# Tuning a minibinder against a Streptomyces DksA C4-type domain

The target is a DksA C4-type domain-containing protein from Streptomyces, and the binder is a 94-residue helical miniprotein.

Target sequence: MLAVSERVTGLNGAPDQTIWHKPVGRIVDEWQNIACSAEEGILSPRAKEDVPIRLDRENEAWCPDCLNLHRQQRRATTQEPPR

Starting design: GGNYYYYSIEDFPEFKSFEEWIKEVERIIREEPSPYALFELLQAAMAKAAKDLGLSKEELINAIRKAVENAPPERKKVAEKVLKRLVKVMKYNQ

In silico complex, binder last:
């Protein structure tokens, strides 16, 4: 899945996390809009990456809303005679 | 590719008081032109204050909100955008 990430610093000895989002459009002024909300974005100048849905590294997670939206879009495409 | 800004608690001196820490937060808000670097620096600064001063997640966010309110006018728009994102990512911390 094409994705962008943000780093979340852990507090009180917790490890840092990488949170993956589904991007929408291009980066504008260090802002990347994300699919789960028209008003949401991340501060990430990083390039988009193709990321496996099953994450295999520690301290990485999908934004749940972005992942759910991706899964809904795949189901809609698969079931798409009426669209 | 490109330049990635990564900051950690090791980029800050030990803070011995809230006043010492908030002065550094206010300096970072005034001086860091990149919203990305500002976001990463403030995350690291929050982690350092949690370690050195025992501040809770709520205390950290409230202090940074006050620092943003006190920011110079030319810094407020950027700082408010960064603060909004900081509040949202803190959901991933317990």
């Amino acid at each position: 899945m094409l994705a962008v990430s943000e780093r979340v610093t852990g507090l009180n000895g917790a490890p840092d996390q990488t949170i993956w989002h589904k991007p929408v459009g291009r980066i504008v002024d260090e802002w990347q809009n994300i699919a789960c909300s028209a008003e949401e974005g991340i501060l990430s100048p990083r390039a988009k990456e193709d990321v496996p849905i099953r994450l295999d590294r520690e301290n990485e997670a999908w934004c749940p809303d972005c992942l759910n939206l991706h899964r809904q879009q795949r189901r809609a495409t698969t079931q798409e005679p009426p669209r | 590719g490109g330049n990635y800004y990564y900051y950690s608690i090791e980029d800050f001196p030990e803070f011995k008081s809230f006043e010492e820490w908030i002065k550094e937060v206010e300096r970072i808000i005034r001086e860091e032109p990149s919203p990305y670097a500002l976001f990463e620096l403030l995350q690291a600064a929050m982690a350092k204050a949690a370690k050195d001063l025992g501040l809770s997640k709520e205390e950290l966010i409230n202090a940074i909100r006050k620092a943003v309110e006190n920011a110079p006018p030319e810094r407020k728009k950027v700082a408010e955008k960064v603060l909004k994102r900081l509040v949202k990512v803190m959901k991933y911390n317990q």

The binder sits on the target mainly through helices 2 and 4. From helix 2, Tyr36 lies against target Leu43 and Pro45, while Gln43 hydrogen bonds to the target backbone at Arg7 and Thr9. Helix 4 runs from target Trp31, past the acidic Glu6 and Glu40, to Val8, Ile19 and Leu11.

All structures and effects described here are computed, by predicting each complex and scoring its interface, and none is measured. Each mutant is built on, and compared with, the best design so far, called the current lead.

## The target strand around Arg7 and Val8

The first mutant combines Y6W and Q43H. Binder Tyr6, in a loop, rests against target Arg7, and binder Gln43 contacts target Val8 and Thr9 alongside its backbone hydrogen bonds. Predicted affinity is lower, and the binder cannot be placed reliably. Histidine may be unable to reproduce the bonds of glutamine's flexible amide, or tryptophan may be too bulky. The starting design remains the lead.

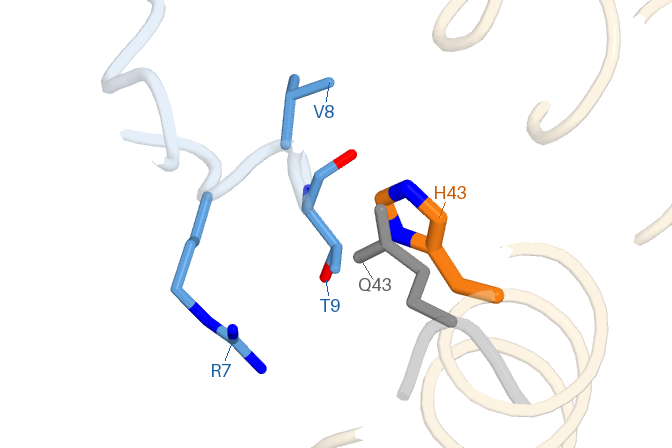
Q43H beside target Arg7, Val8 and Thr9, with the old side chain gray, the new one orange and target residues blue. Dashes in these pictures mark polar contacts in a single prediction; the discussion ignores those that don't recur across predictions.

V89R changes a helix 4 valine that touches target Val8. Predicted affinity is far lower, with no trustworthy model of the complex. A long, charged side chain probably fits poorly into this small nonpolar contact, and Val89 stays.

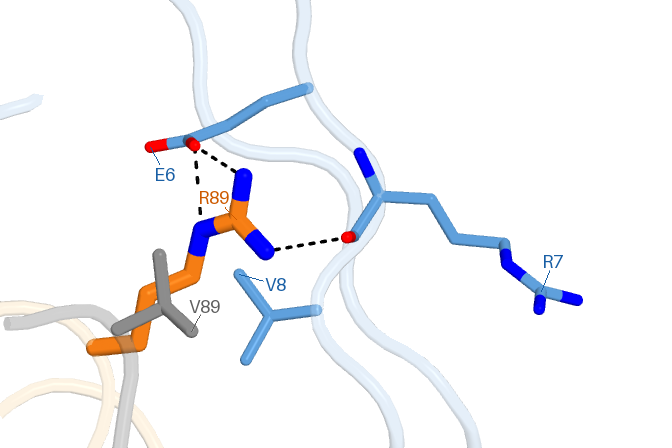
V89R with target Glu6, Arg7 and Val8.

Y6F removes the hydroxyl from the binder ring that leans on target Arg7. Predicted affinity is higher, and this mutant becomes the current lead. Phe6 has no consistent contact with the target, while binder Tyr36 trades a contact with target Ser44 for one with Glu30. These shifts do not clearly explain the gain.

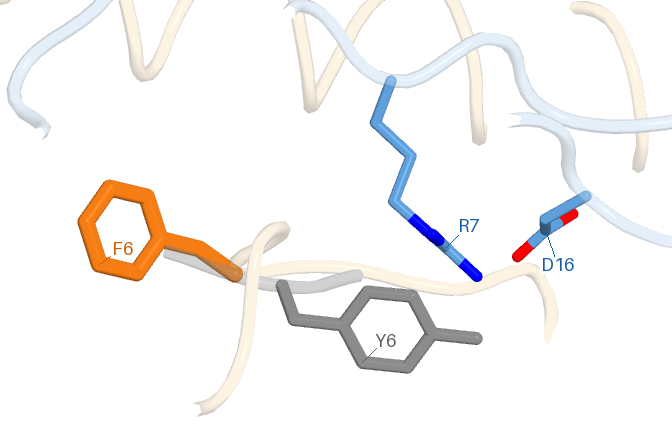
Y6F with target Arg7 and Asp16.

## Around target Leu11 and Leu43

K57I replaces a helix 3 lysine that lies against target Leu11. Predicted affinity is about the same, so the lead keeps Lys57. Isoleucine also touches Leu11, though binder Met90 no longer does. The carbon stretch of lysine may already supply the nonpolar surface needed here.

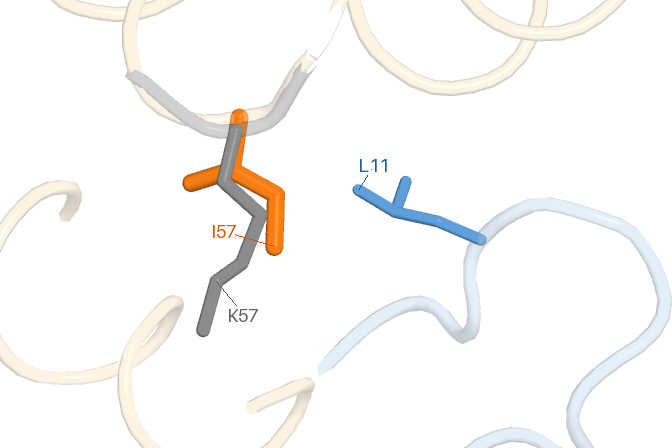
K57I next to target Leu11.

Y36F alters the binder ring that contacts target Glu30, Leu43 and Pro45, at a position with a backbone hydrogen bond to Glu30. There is little change in predicted affinity, and Tyr36 stays. Phenylalanine preserves all these interactions, suggesting that the hydroxyl adds little.

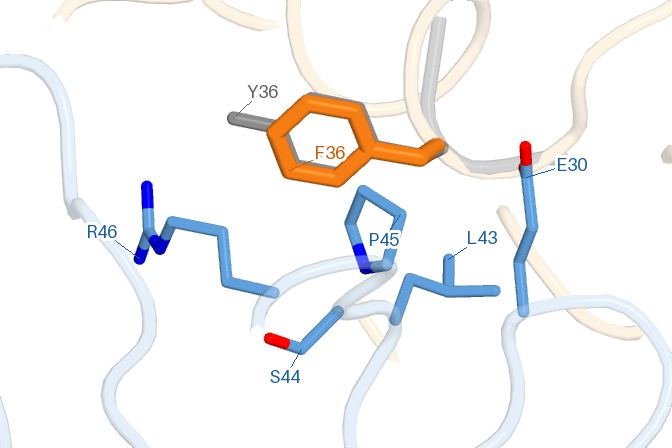
Y36F among target Glu30, Leu43, Ser44, Pro45 and Arg46.

Q43L and R85Y come together. Binder Gln43 bonds to the target backbone at Arg7 and Thr9. Binder Arg85, on helix 4, forms salt bridges with target Glu6 and Glu40, bonds to the Gly41 backbone and touches Ile42. Predicted affinity is much lower, the binding mode becomes uncertain, and the pair is dropped. Leucine's side chain cannot hydrogen bond, and tyrosine puts a rigid ring in place of a flexible cation. Either could be responsible.

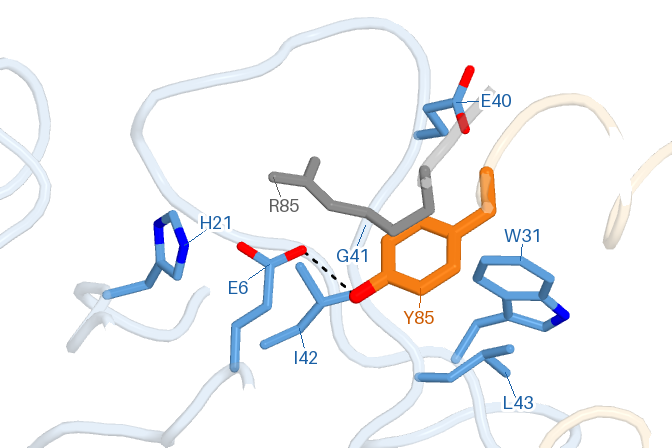
R85Y with target Glu6, His21, Trp31 and Glu40 through Leu43.

The next mutant carries Y36W and N93W. Binder Tyr36 covers target Leu43 and Pro45, while Asn93, just past helix 4, bonds to the target backbone at Thr9 and Leu11 and touches Gly10 and Leu11. Predicted affinity comes out lower, and neither mutation is kept. Trp36 retains the tyrosine's contacts, but Trp93 only touches Leu11, from which binder Met90 disengages. The lost hydrogen bonds are a plausible cause, although the two mutations are not tested apart.

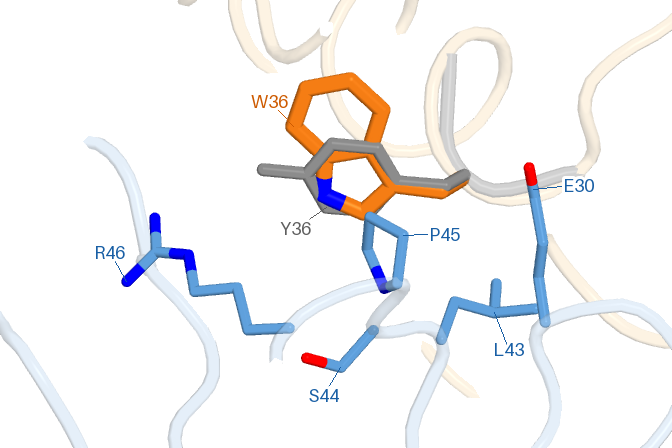
Y36W with target Glu30, Leu43, Ser44, Pro45 and Arg46.

## Helix 4 and the surrounding helices

K81R changes the helix 4 lysine that rests on target Trp31. Predicted affinity is higher, making this the current lead, with Phe6 and Arg81. Arginine keeps the Trp31 contact, binder Val82 and Arg85 join it there, and binder Tyr4 reaches target Pro45. Some contacts go, including binder Val82 with target Leu43 and the Arg85 bond to target Gly41. Arginine's flat, charged guanidinium group suits aromatic rings and may help helix 4 settle against the tryptophan.

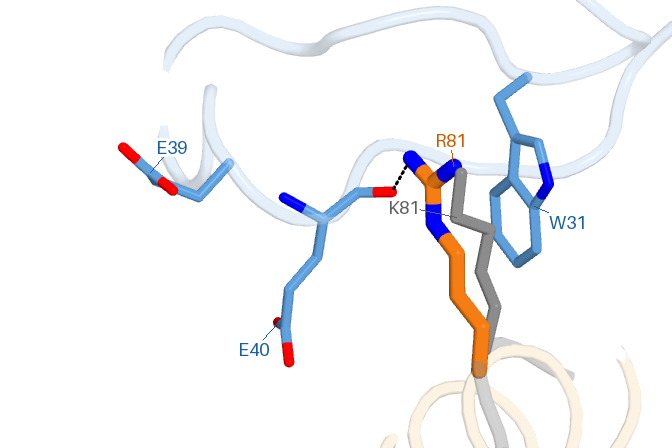
K81R with target Trp31, Glu39 and Glu40.

I22V is paired with K57I. Binder Ile22, in helix 1, has no regular target contact, and Lys57 meets target Leu11. Predicted affinity is essentially unchanged, as is the lead. Val22 stays clear of the target, and Ile57 touches Leu11 while binder Asn93 stops resting against it. Again, isoleucine seems merely to replace what lysine offers.

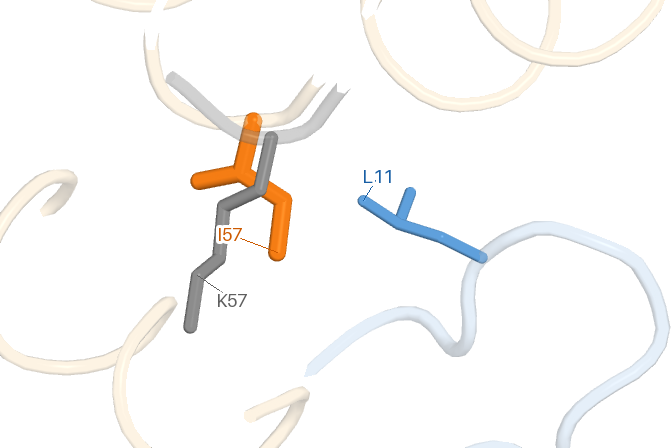
K57I beside target Leu11.

R81V and M90Y both fall on helix 4, where Arg81 lies on target Trp31 and Met90 only grazes target Leu11. This mutant's predicted affinity is lower, so it is set aside. Tyr90 reaches target Val8 and Leu11 and bonds to the Thr9 backbone, and Val81 still touches Trp31. Among other shifts, binder Val82 leaves Trp31 and binder Tyr7 loses its backbone bond to target Arg7. Losing arginine may outweigh the new contacts, or the tyrosine may itself disturb the fit.

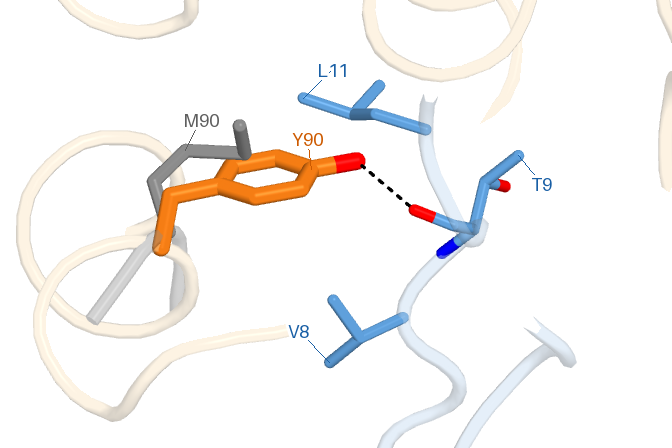
M90Y with target Val8, Thr9 and Leu11.

Y92F acts near the end of helix 4, where Tyr92 contacts target Val8 and Ile19 and makes a hydrogen bond involving the backbone with target Gln17. Predicted affinity is lower, and Tyr92 is retained. Phe92 keeps only Ile19, while binder Asn93 lets go of target Leu11 and binder Gln43 of Val8. The hydroxyl probably anchors the ring and steadies its neighbors.

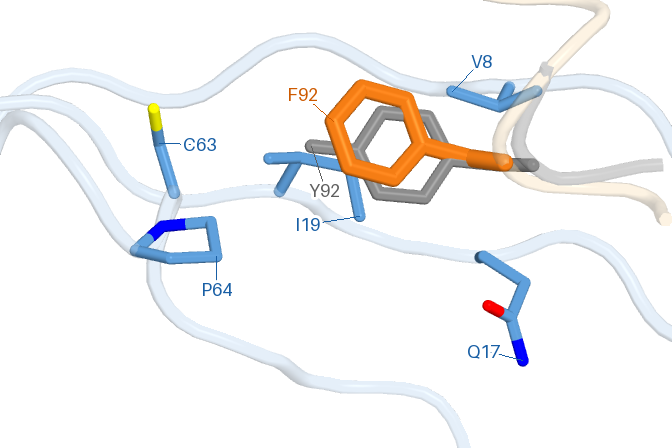
Y92F with target Val8, Gln17, Ile19, Cys63 and Pro64.

K66E reverses the charge of a helix 3 residue with no stable target contact. Predicted affinity hardly moves, and Lys66 stays. Glu66 makes no lasting contact either, so this position is probably too remote to matter.

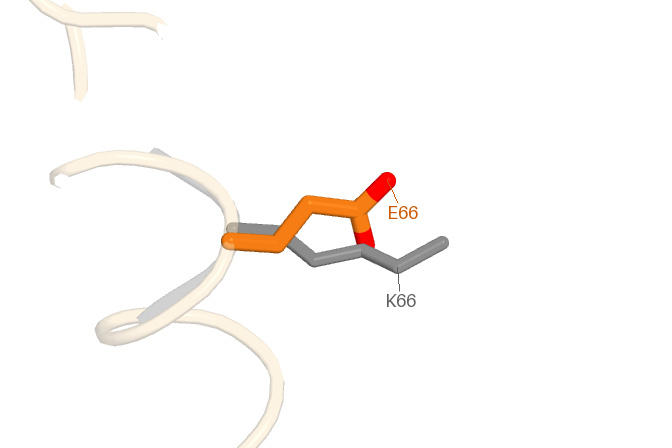
K66E, with no target residue close enough to be drawn.

Y36N and Y92E replace the binder ring on target Leu43 and Pro45 and the one on Val8 and Ile19. Predicted affinity is far lower, no dependable binding arrangement emerges, and the lead stands. Smaller polar side chains likely leave these nonpolar patches poorly covered, though the share of each mutation is unknown.

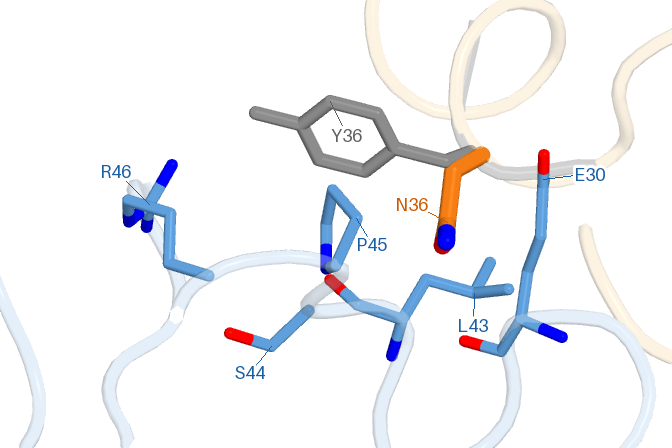
Y36N, laid onto the earlier design's pose, with target Glu30, Leu43, Ser44, Pro45 and Arg46.

## Between target Ile42 and the Val8 strand

F6Y and R85L are made together. Binder Phe6 has no persistent target contact, while Arg85 now pairs with target Glu6 and touches Trp31 and Ile42. Predicted affinity is higher, and the current lead becomes the design with Tyr6, Arg81 and Leu85. Tyr6 returns to target Arg7, Leu85 meets target Ile42 and Leu43, and binder Pro35 reaches Trp31. The salt bridges from binder positions 85 and 88 disappear. Nonpolar contact may compensate, since exposed salt bridges compete with water, but neither mutation can be credited alone.

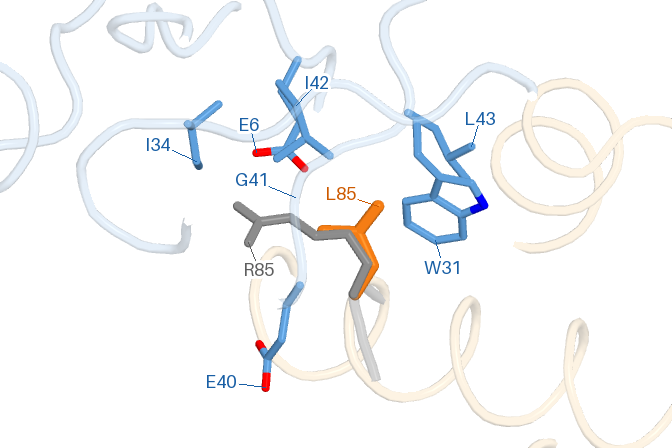
R85L with target Glu6, Trp31, Ile34 and Glu40 through Leu43.

L85R and V89I change the binder leucine on target Ile42 and Leu43 and the valine on target Val8. Predicted affinity stays about level, so the lead is unchanged. Arg85 regains its salt bridge to Glu6 and touches Ile42, Ile89 keeps Val8, and binder Pro35 loses target Trp31 and Leu43. Position 85 seems able to use either the acidic or the nonpolar side of its site, which cautions against crediting leucine for the previous gain.

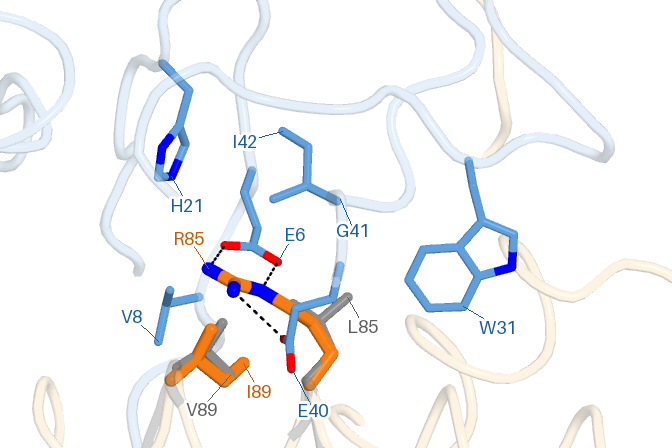
L85R and V89I with target Glu6, Val8, His21, Trp31, Glu40, Gly41 and Ile42.

Another mutant joins K84N with Y92F. Binder Lys84, on helix 4, has no sustained target contact, while Tyr92 engages target Val8, Gln17 and Ile19. Predicted affinity is much lower, and both are discarded. Asn84 stays off the target, and Phe92 touches Ile19 and Pro64 but loses Val8 and Gln17. Binder Leu60 and Met90 leave target Leu11, and Asn93 loses its bond there, suggesting that this end of the interface loosens.

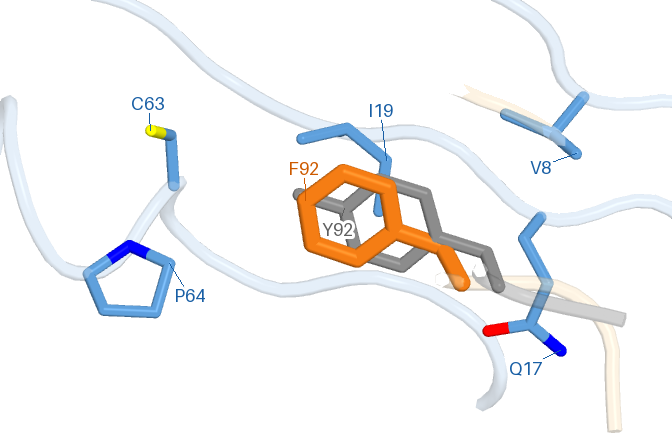
Y92F near target Val8, Gln17, Ile19, Cys63 and Pro64.

Y92F is then made alone, removing the hydroxyl from that same ring between target Val8, Gln17 and Ile19. Predicted affinity is lower, and the lead keeps its tyrosine. Phe92 again holds only Ile19, although binder Lys84 gains a salt bridge with target Glu40. The milder loss suggests that K84N adds a cost in the double mutant, perhaps by removing this fallback or because asparagine favors helices less.

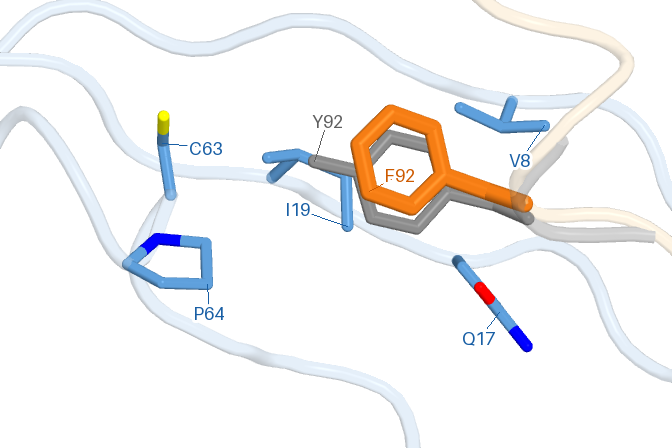
Y92F on its own, with target Val8, Gln17, Ile19, Cys63 and Pro64.

E40Q and V89I alter the binder's own Glu40, which forms a salt bridge from helix 2 to target Arg7, and Val89, which touches target Val8. Predicted affinity is much the same, and neither is adopted. Gln40 just brushes Arg7, Ile89 contacts target Glu6 and Val8, and binder Tyr7 loses its backbone bond to Arg7. The salt bridge may contribute little, or the larger isoleucine may offset its loss.

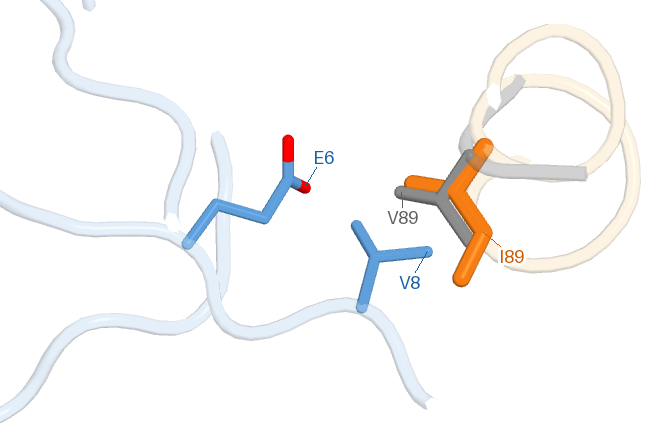
V89I with target Glu6 and Val8.

## What this target wants from a binder

The best design is the lead produced by F6Y and R85L. It differs from the start only by K81R and R85L, and its predicted affinity is far higher, with a confidently modelled interface.

Final design: GGNYYYYSIEDFPEFKSFEEWIKEVERIIREEPSPYALFELLQAAMAKAAKDLGLSKEELINAIRKAVENAPPERKKVAERVLKLLVKVMKYNQ

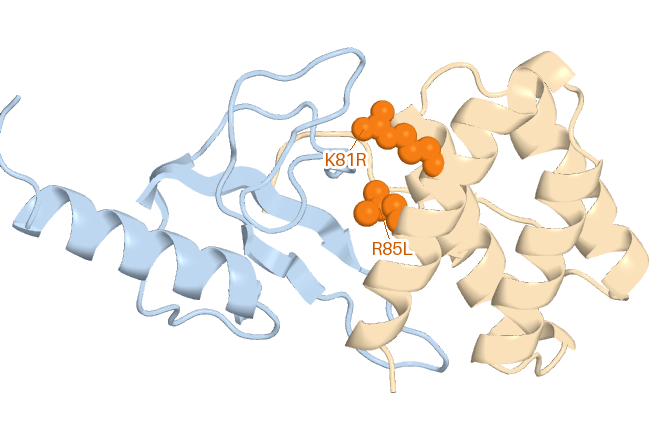
The final complex, with the target pale blue, the binder pale orange and the side chains that differ from the start as orange spheres.

The predictions favor arginine at binder position 81, against target Trp31, and tyrosine at 92, where it covers target Val8 and Ile19 and bonds to Gln17. Position 36 appears to want an aromatic ring over target Leu43 and Pro45, with phenylalanine serving as well as tyrosine. Position 89 suits a compact nonpolar residue, valine or isoleucine, against target Val8.

The models also favor keeping the amides of binder Gln43 and Asn93, which bond to the target backbone between Arg7 and Leu11, although both are changed only alongside other mutations. Position 85 accepts leucine or arginine beside target Ile42, and the choice of tyrosine or phenylalanine at 6 may depend on the rest of the design. The substitutions tried at 22, 57 and 66 make little difference.

The predictions argue against arginine at 89, removing the Tyr92 hydroxyl, and replacing the rings at 36 and 92 together with small polar residues. Added bulk and new contacts do not reliably raise predicted affinity, so each is best weighed against the interactions it displaces.